User: The target is the ribosomal silencing factor RsfS.

Target sequence: MTATDQALDALALAARAADSKGGDDLVALDVSGPLPFTDVFLLVSGNSERNVIAIADEIEDTLREAGVSTLRREGHSTGRWILLDFGDLVVHVFHPEDRLYYGLERLWLDCPAVPVAPLLAG

Starting binder: MRRRRRRRRRRRIRRLRFELFRELIKKFIEYARESGGHDEAFGRFIKYLLDRLERFLERADEEERR

Co-folded model of the target and the binder:
Amino acid sequence: MTATDQALDALALAARAADSKGGDDLVALDVSGPLPFTDVFLLVSGNSERNVIAIADEIEDTLREAGVSTLRREGHSTGRWILLDFGDLVVHVFHPEDRLYYGLERLWLDCPAVPVAPLLAG
Amino acid sequence: MRRRRRRRRRRRIRRLRFELFRELIKKFIEYARESGGHDEAFGRFIKYLLDRLERFLERADEEERR
């Protein structure tokens, strides 16, 4: 099973929003194989706790303007690992130390990467 | 007729994805133990995954009931 066009559209918006706020190390993974309830994880690093929060807020705002509601938000006040659930897309915004510490990408090594660079150019 | 076929397909897809998800959850739990029982943030992530799975199964069941 592969990610839907709707999930990929939301991914593009989220990736652009993250980039606009200085998001770094953007990685998108098609997790639709192992997870029955979502299609794509987007991982983003901020450069500080404050920047992590700002990135998450911008992503939420951008997707809300496009008609995509945040279904669930975890960890927002920490600025360390914020999870934003948009349904077919789940975004993880990390402080750089937490990105390295948890190594979330390693848990999904068997999942295809979705190229992010083309999404930022368009 | 369309609902009956959709219900059978959804049950099969749900079962297969659930089995894969169970194996990933076992991996996550083992990883947490090896890393010293980490920690509220990782625990929140695991709980999030389990809650989403429960909601997915509840929605599938509701669609079957009418």

All structures and outcomes here are computational predictions, not measurements.

The first step mutates the binder's first helix: L to K at position 20 and S to L at position 35. L20 only grazes target P34, and S35 is similarly marginal at target Y101. What happens?

Model: The variant outperforms the start in silico and becomes the reference. K20 rests against target P34, and binder L35 covers target Y101 and Y102. Leucine probably suits those rings better than a small, polar serine, though either mutation could account for the gain.

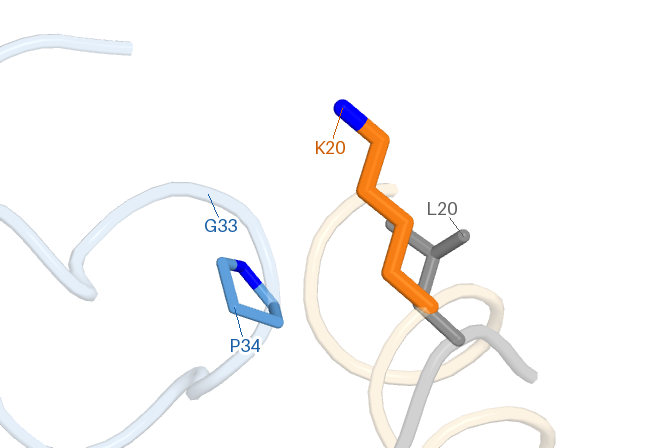
L to K at position 20 near target G33 and P34, with the old side chain gray, the new one orange and target residues blue. Dashes in these pictures mark polar contacts in a single prediction; the discussion ignores those that don't recur across predictions.

User: Next come R to K at position 17, F to Y at 42 and Y to D at 48. R17 hydrogen-bonds to the backbone of target S32 and P36. On the second helix, F42 contacts target W81, Y102 and L107, while Y48 lies on target R72, L83 and D85, hydrogen-bonding to the last.

Model: By the model, this is far less likely to bind, and no reliable pose emerges. Placing an aspartate beside target D85 is one plausible cause among the three.

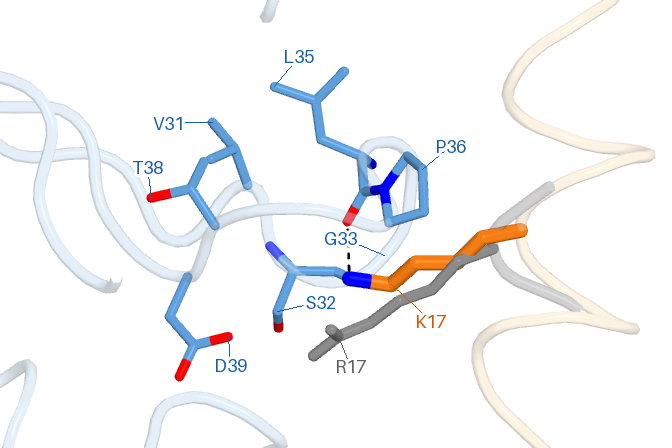
R to K at position 17, by target S32 and P36.

User: What about L to Y at position 35, L to K at 49 and R to H at 52? Binder L35 covers target Y101 and Y102, and L49 touches target F37. R52 contacts that ring, hydrogen-bonds to its backbone and forms a salt bridge with target D85.

Model: The set underperforms badly in silico, with no trustworthy placement. Lysine brings charge to a nonpolar contact, and histidine probably cannot span arginine's two partners, but their effects are not separated.

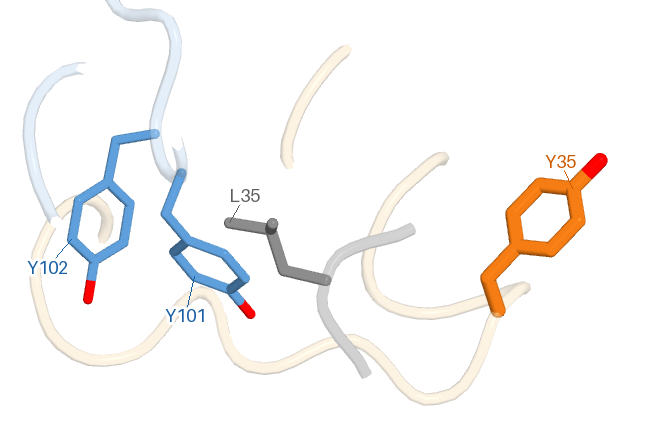
L to Y at position 35, laid onto the earlier pose beside target Y101 and Y102.

User: And F to L at position 21 with L to H at 49? F21 sits against the target's L35, P36 and F37, and L49 shares F37.

Model: Binding becomes much less likely, by the model, and the pose is uncertain. Both mutations may weaken the hydrophobic cover over this target loop, one through smaller size and the other through polarity.

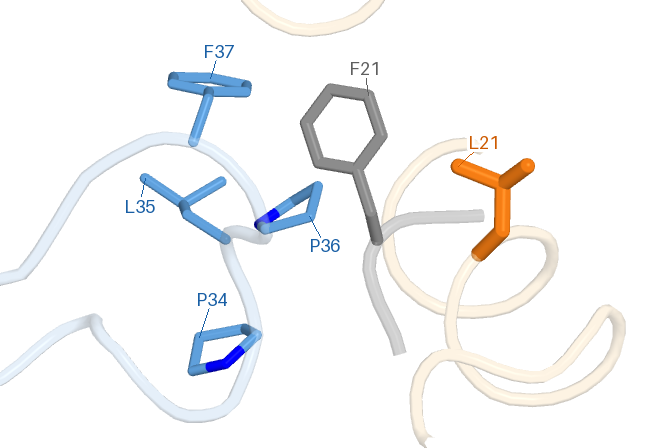
F to L at position 21, laid onto the earlier pose by target L35, P36 and F37.

User: Now take D to W at position 51 and R to Q at 52. D51 forms a salt bridge with target R72, and R52 links target F37 and D85.

Model: This underperforms the reference in silico. W51 leans on target R72, while Q52 touches target F37 and hydrogen-bonds to D85. Both salt bridges and the backbone bond to F37 disappear, suggesting that neutral contacts are poor substitutes here.

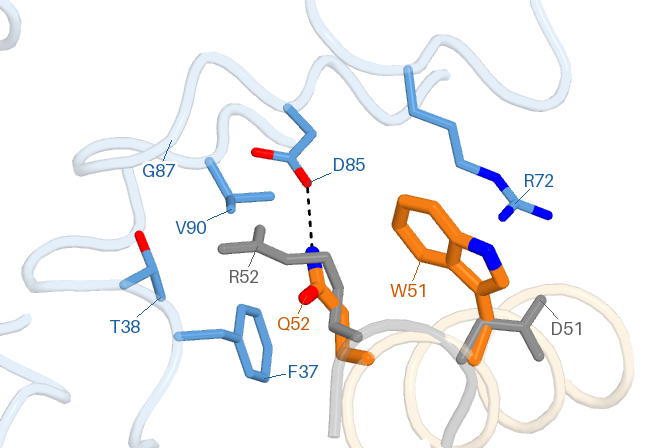
D to W at position 51 and R to Q at 52, near target F37, R72 and D85.

User: How do Y to L at position 31 and L to E at 35 fare? Y31 hydrogen-bonds to the backbone of target Y102 and contacts Y102 and L107. Binder L35 lies on target Y101 and Y102.

Model: The pair is less likely to bind, by the model. L31 retains only target L107, and E35 merely skims target Y101 and R106. Losing both the backbone bond and the cover over the tyrosines probably explains it.

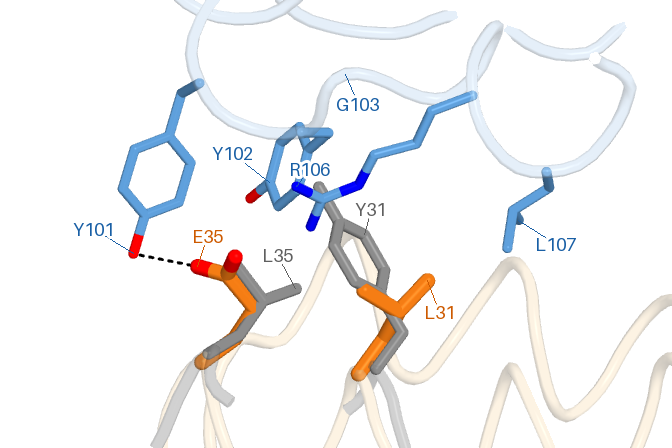
Y to L at position 31 and L to E at 35, by target Y101, Y102, R106 and L107.

User: Consider R to E at position 17 and Y to R at 48. R17 bonds to the backbone of target S32 and P36, and Y48 spans target R72, L83 and D85.

Model: In silico it underperforms by a wide margin, without a dependable pose. Glutamate cannot donate arginine's hydrogen bonds, and R48 would bring positive charge near target R72. Either could be responsible.

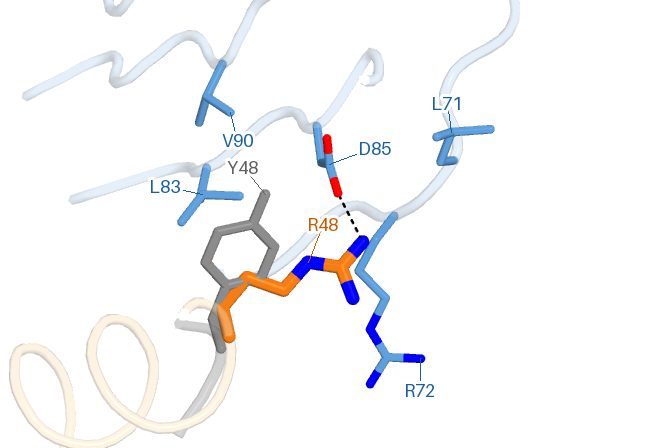
Y to R at position 48, among target R72, L83 and D85.

User: What does F to W at position 56 do alone? F56 rests on target P36 and F37.

Model: It performs about the same in silico, so the reference stands. W56 keeps both contacts and hydrogen-bonds to the backbone of target P36. The site appears to accept either ring, with no evident reward for the extra bond.

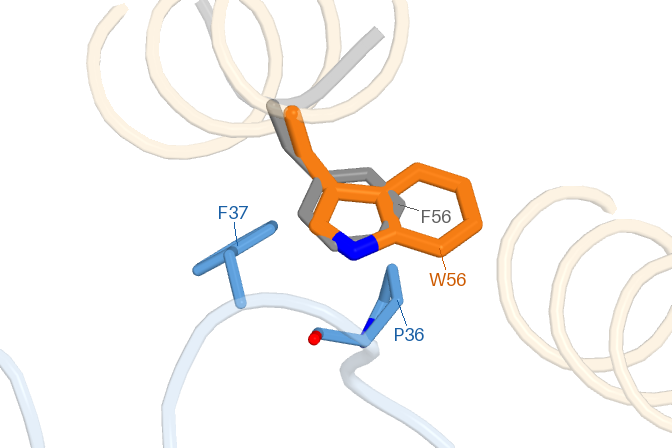
F to W at position 56, against target P36 and F37.

User: Then A to L at position 41 and F to Y at 45? A41 brushes target W81 and Y102. F45 nestles among the target's F41, W81, L83, H92 and L104.

Model: The model rates it less likely to bind and cannot place it reliably. A hydroxyl may be unwelcome in that largely nonpolar pocket, although leucine's added bulk could also matter.

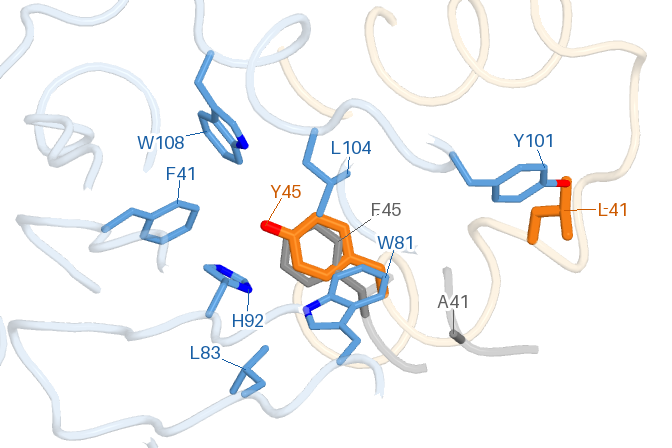
F to Y at position 45 and A to L at 41, near target F41, W81, L83, H92 and L104.

User: What of Y to F at position 48 and L to F at 53? Y48 contacts target R72 and L83 and hydrogen-bonds to D85, while L53 hardly reaches target P36 and F37.

Model: This is more likely to bind, by the model, and both mutations enter the reference. F48 gives up the hydrogen bond but keeps its neighbors and adds target V90. F53 settles onto target P36 and F37. Fuller nonpolar contact is the likely benefit.

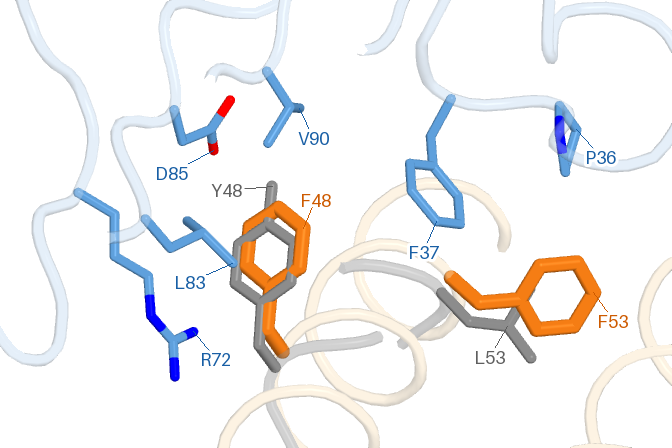
Y to F at position 48 and L to F at 53, with target P36, F37, R72, L83, D85 and V90.

User: And R to M at position 44? R44 has only glancing contact with target E74, G75 and W81.

Model: The likelihood of binding is essentially unchanged, by the model, and R44 stays. M44 lies against target E74, but this position seems peripheral.

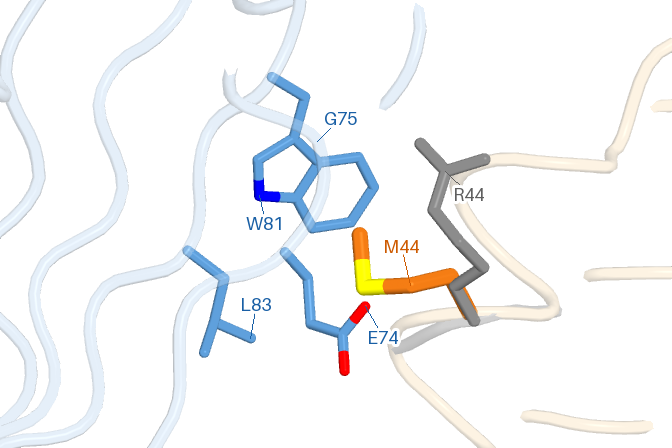
R to M at position 44, near target E74, G75 and W81.

User: The next step has L to I at position 24 and D to F at 39. L24 touches the target's L35 and W108. D39, in the loop between the binder's helices, hydrogen-bonds to target Y102.

Model: It underperforms in silico. I24 contacts target P34 and W108, whereas F39 finds no consistent partner. The lost bond to target Y102 is a reasonable suspect, though it is not isolated.

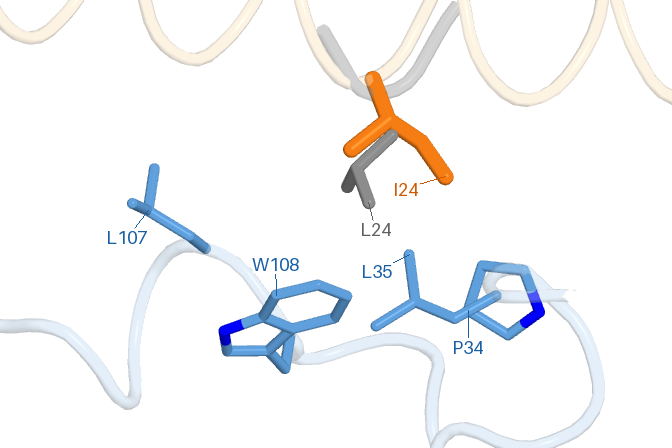
L to I at position 24, by target P34, L35 and W108.

User: What follows from K to D at position 20 and F to P at 48? K20 now only skims target G33 and P34, and F48 covers target R72, L83, D85 and V90.

Model: The variant is far less likely to bind, by the model, and lacks a credible pose. Proline removes a broad contact and may kink the helix, making it the likelier cause.

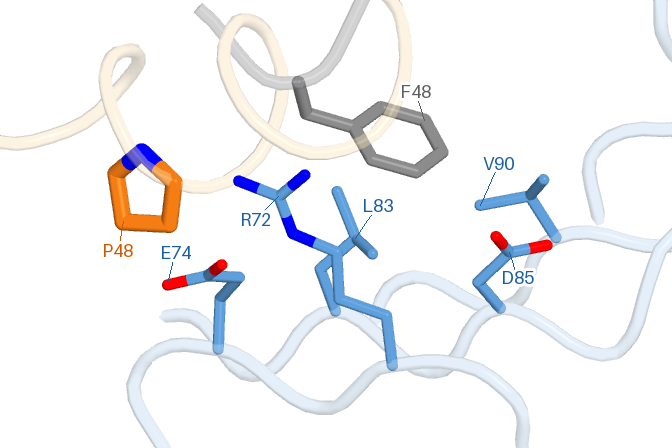
F to P at position 48, laid onto the earlier pose near target R72, L83, D85 and V90.

User: Suppose we combine L to V at position 24, A to P at 41 and F to W at 56. L24 touches target L35 and W108, A41 target W81, and F56 target P36.

Model: The combination outperforms the reference in silico and replaces it. V24 keeps target W108, P41 keeps W81 and W56 keeps P36, so the contacts do not explain the gain. Proline is often tolerated near the start of a helix and might steady this one, but no single mutation can be credited.

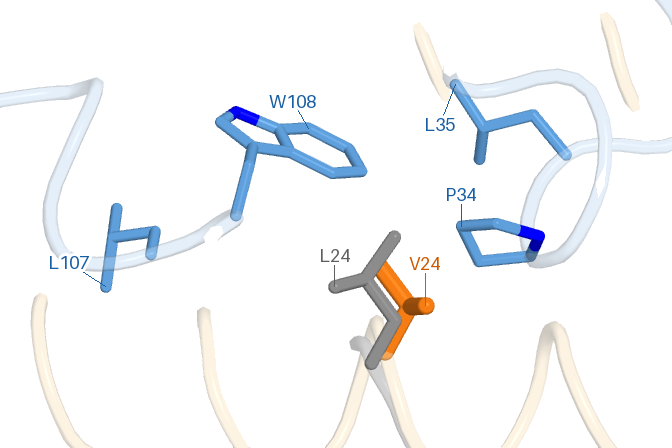
L to V at position 24, near target L35 and W108.

User: How about P to D at position 41 and F to Y at 53? P41 rests on target W81, and F53 on target P36 and F37.

Model: By the model, binding is less likely. Those contacts persist, but D41 sits near the like charge of target D98. That repulsion, or the new hydroxyl beside a nonpolar patch, could be the cost.

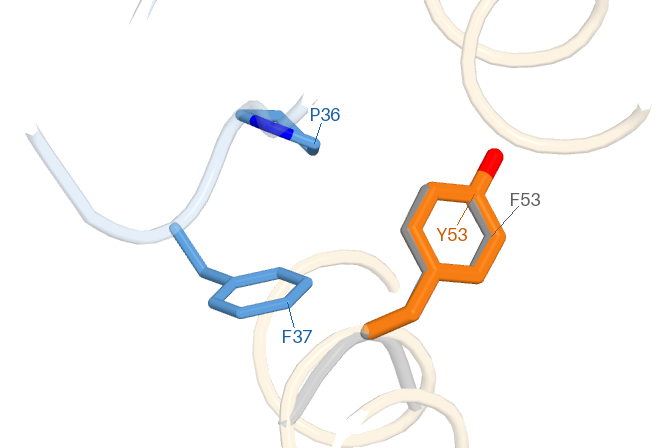
F to Y at position 53, beside target P36 and F37.

User: And P to F at position 41 with F to I at 42? P41 touches target W81, while F42 reaches target W81, Y102 and L107.

Model: Together they underperform in silico. Binder F41 spreads over target T78, R80, W81 and Y102, but I42 falls short of L107. The wider contact at 41 may not compensate for losing the ring at 42, or the proline itself.

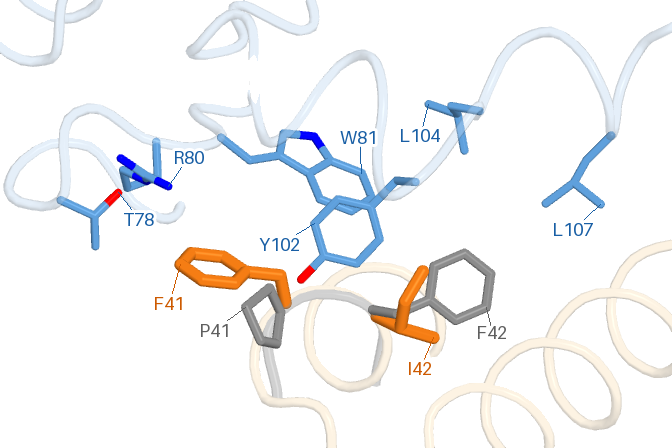
P to F at position 41 and F to I at 42, with target T78, R80, W81, Y102 and L107.

User: What if F goes to L at position 53, with nothing else changed? F53 covers target P36 and F37.

Model: That reversion is less likely to bind, by the model. L53 keeps target F37 but loses P36. As a lone mutation, it supports phenylalanine here, probably because the ring spans both residues.

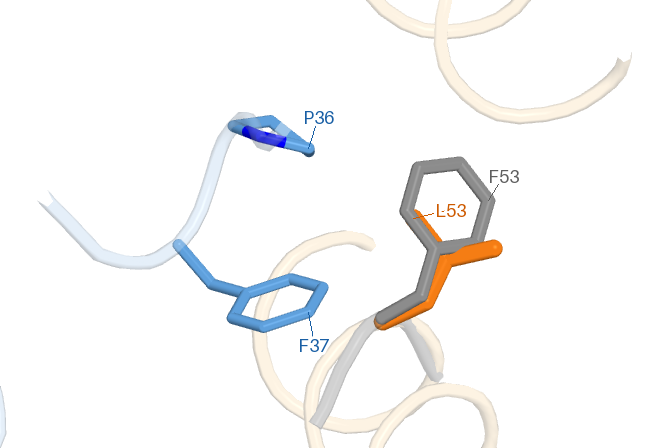
F to L at position 53, by target P36 and F37.

User: What about F to V at position 28? F28, on the first helix, contacts target L107 and W108.

Model: Valine outperforms phenylalanine in silico and joins the reference. V28 touches only target L107, but binder Y31 and L35 gain backbone hydrogen bonds with target G103 and Y101, respectively, and K20 regains target P34. The smaller side chain may let the helix seat better.

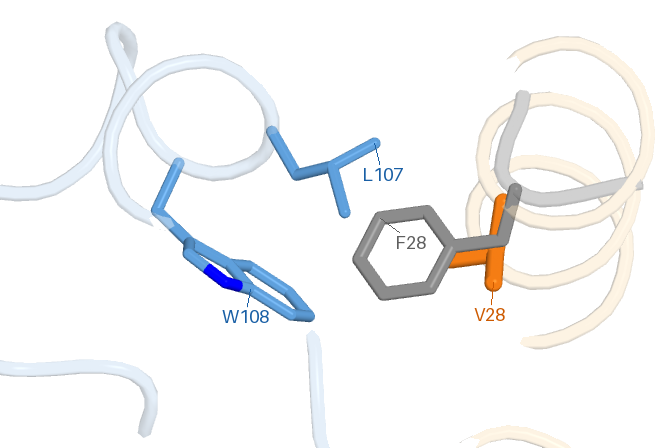
F to V at position 28, near target L107 and W108.

User: Now Y to R at position 31 and F to W at 48? Y31 hydrogen-bonds to target R106 and the backbone of Y102 and G103, and touches L107. F48 lies on target R72, L83, D85 and V90.

Model: The result is about level in silico, so neither is kept. R31 bonds to the backbone of target Y101 and Y102 but loses the ring's packing. W48 adds target F37 and F41 and a hydrogen bond to D85. Gains and losses may cancel.

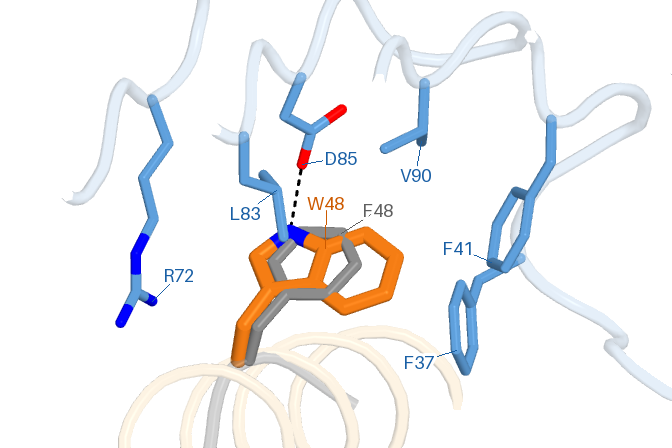
F to W at position 48, among target F37, F41, R72, L83, D85 and V90.

User: Which design is best overall, and what does this target want?

Model: The best is the reference after F to V at position 28. It also carries K20, V24, L35, P41, F48, F53 and W56. It far outperforms the start in silico, with a confidently predicted interface.

Final binder: MRRRRRRRRRRRIRRLRFEKFREVIKKVIEYARELGGHDEPFGRFIKFLLDRFERWLERADEEERR

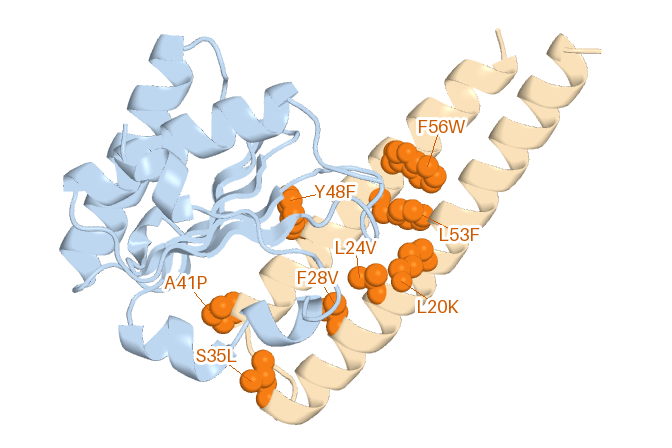
The final complex, with the target pale blue, the binder pale orange and side chains that differ from the start as orange spheres.

The predictions favor hydrophobic cover across three target regions. At the target's P34 to F37 loop, they favor binder F21, L49 and F53, with either F or W at 56. Over the target's strands and neighboring helix, they favor aromatic rings at binder positions 42, 45 and 48. Along target Y101 to W108, they favor compact valines at binder positions 24 and 28, leucine at 35 and a side chain at 31 that can hydrogen-bond to the backbone.

The favored polar links run from binder D39 to target Y102, binder D51 to target R72, and binder R52 to target D85 and the F37 backbone.

The predictions argue against charged or polar replacements at binder positions 35, 48 and 49, added hydroxyls at 42, 45 and 53, and proline in the middle of a helix. Those warnings come from combined mutations and remain tentative. The clearest individual preferences are phenylalanine over leucine at 53 and valine over phenylalanine at 28.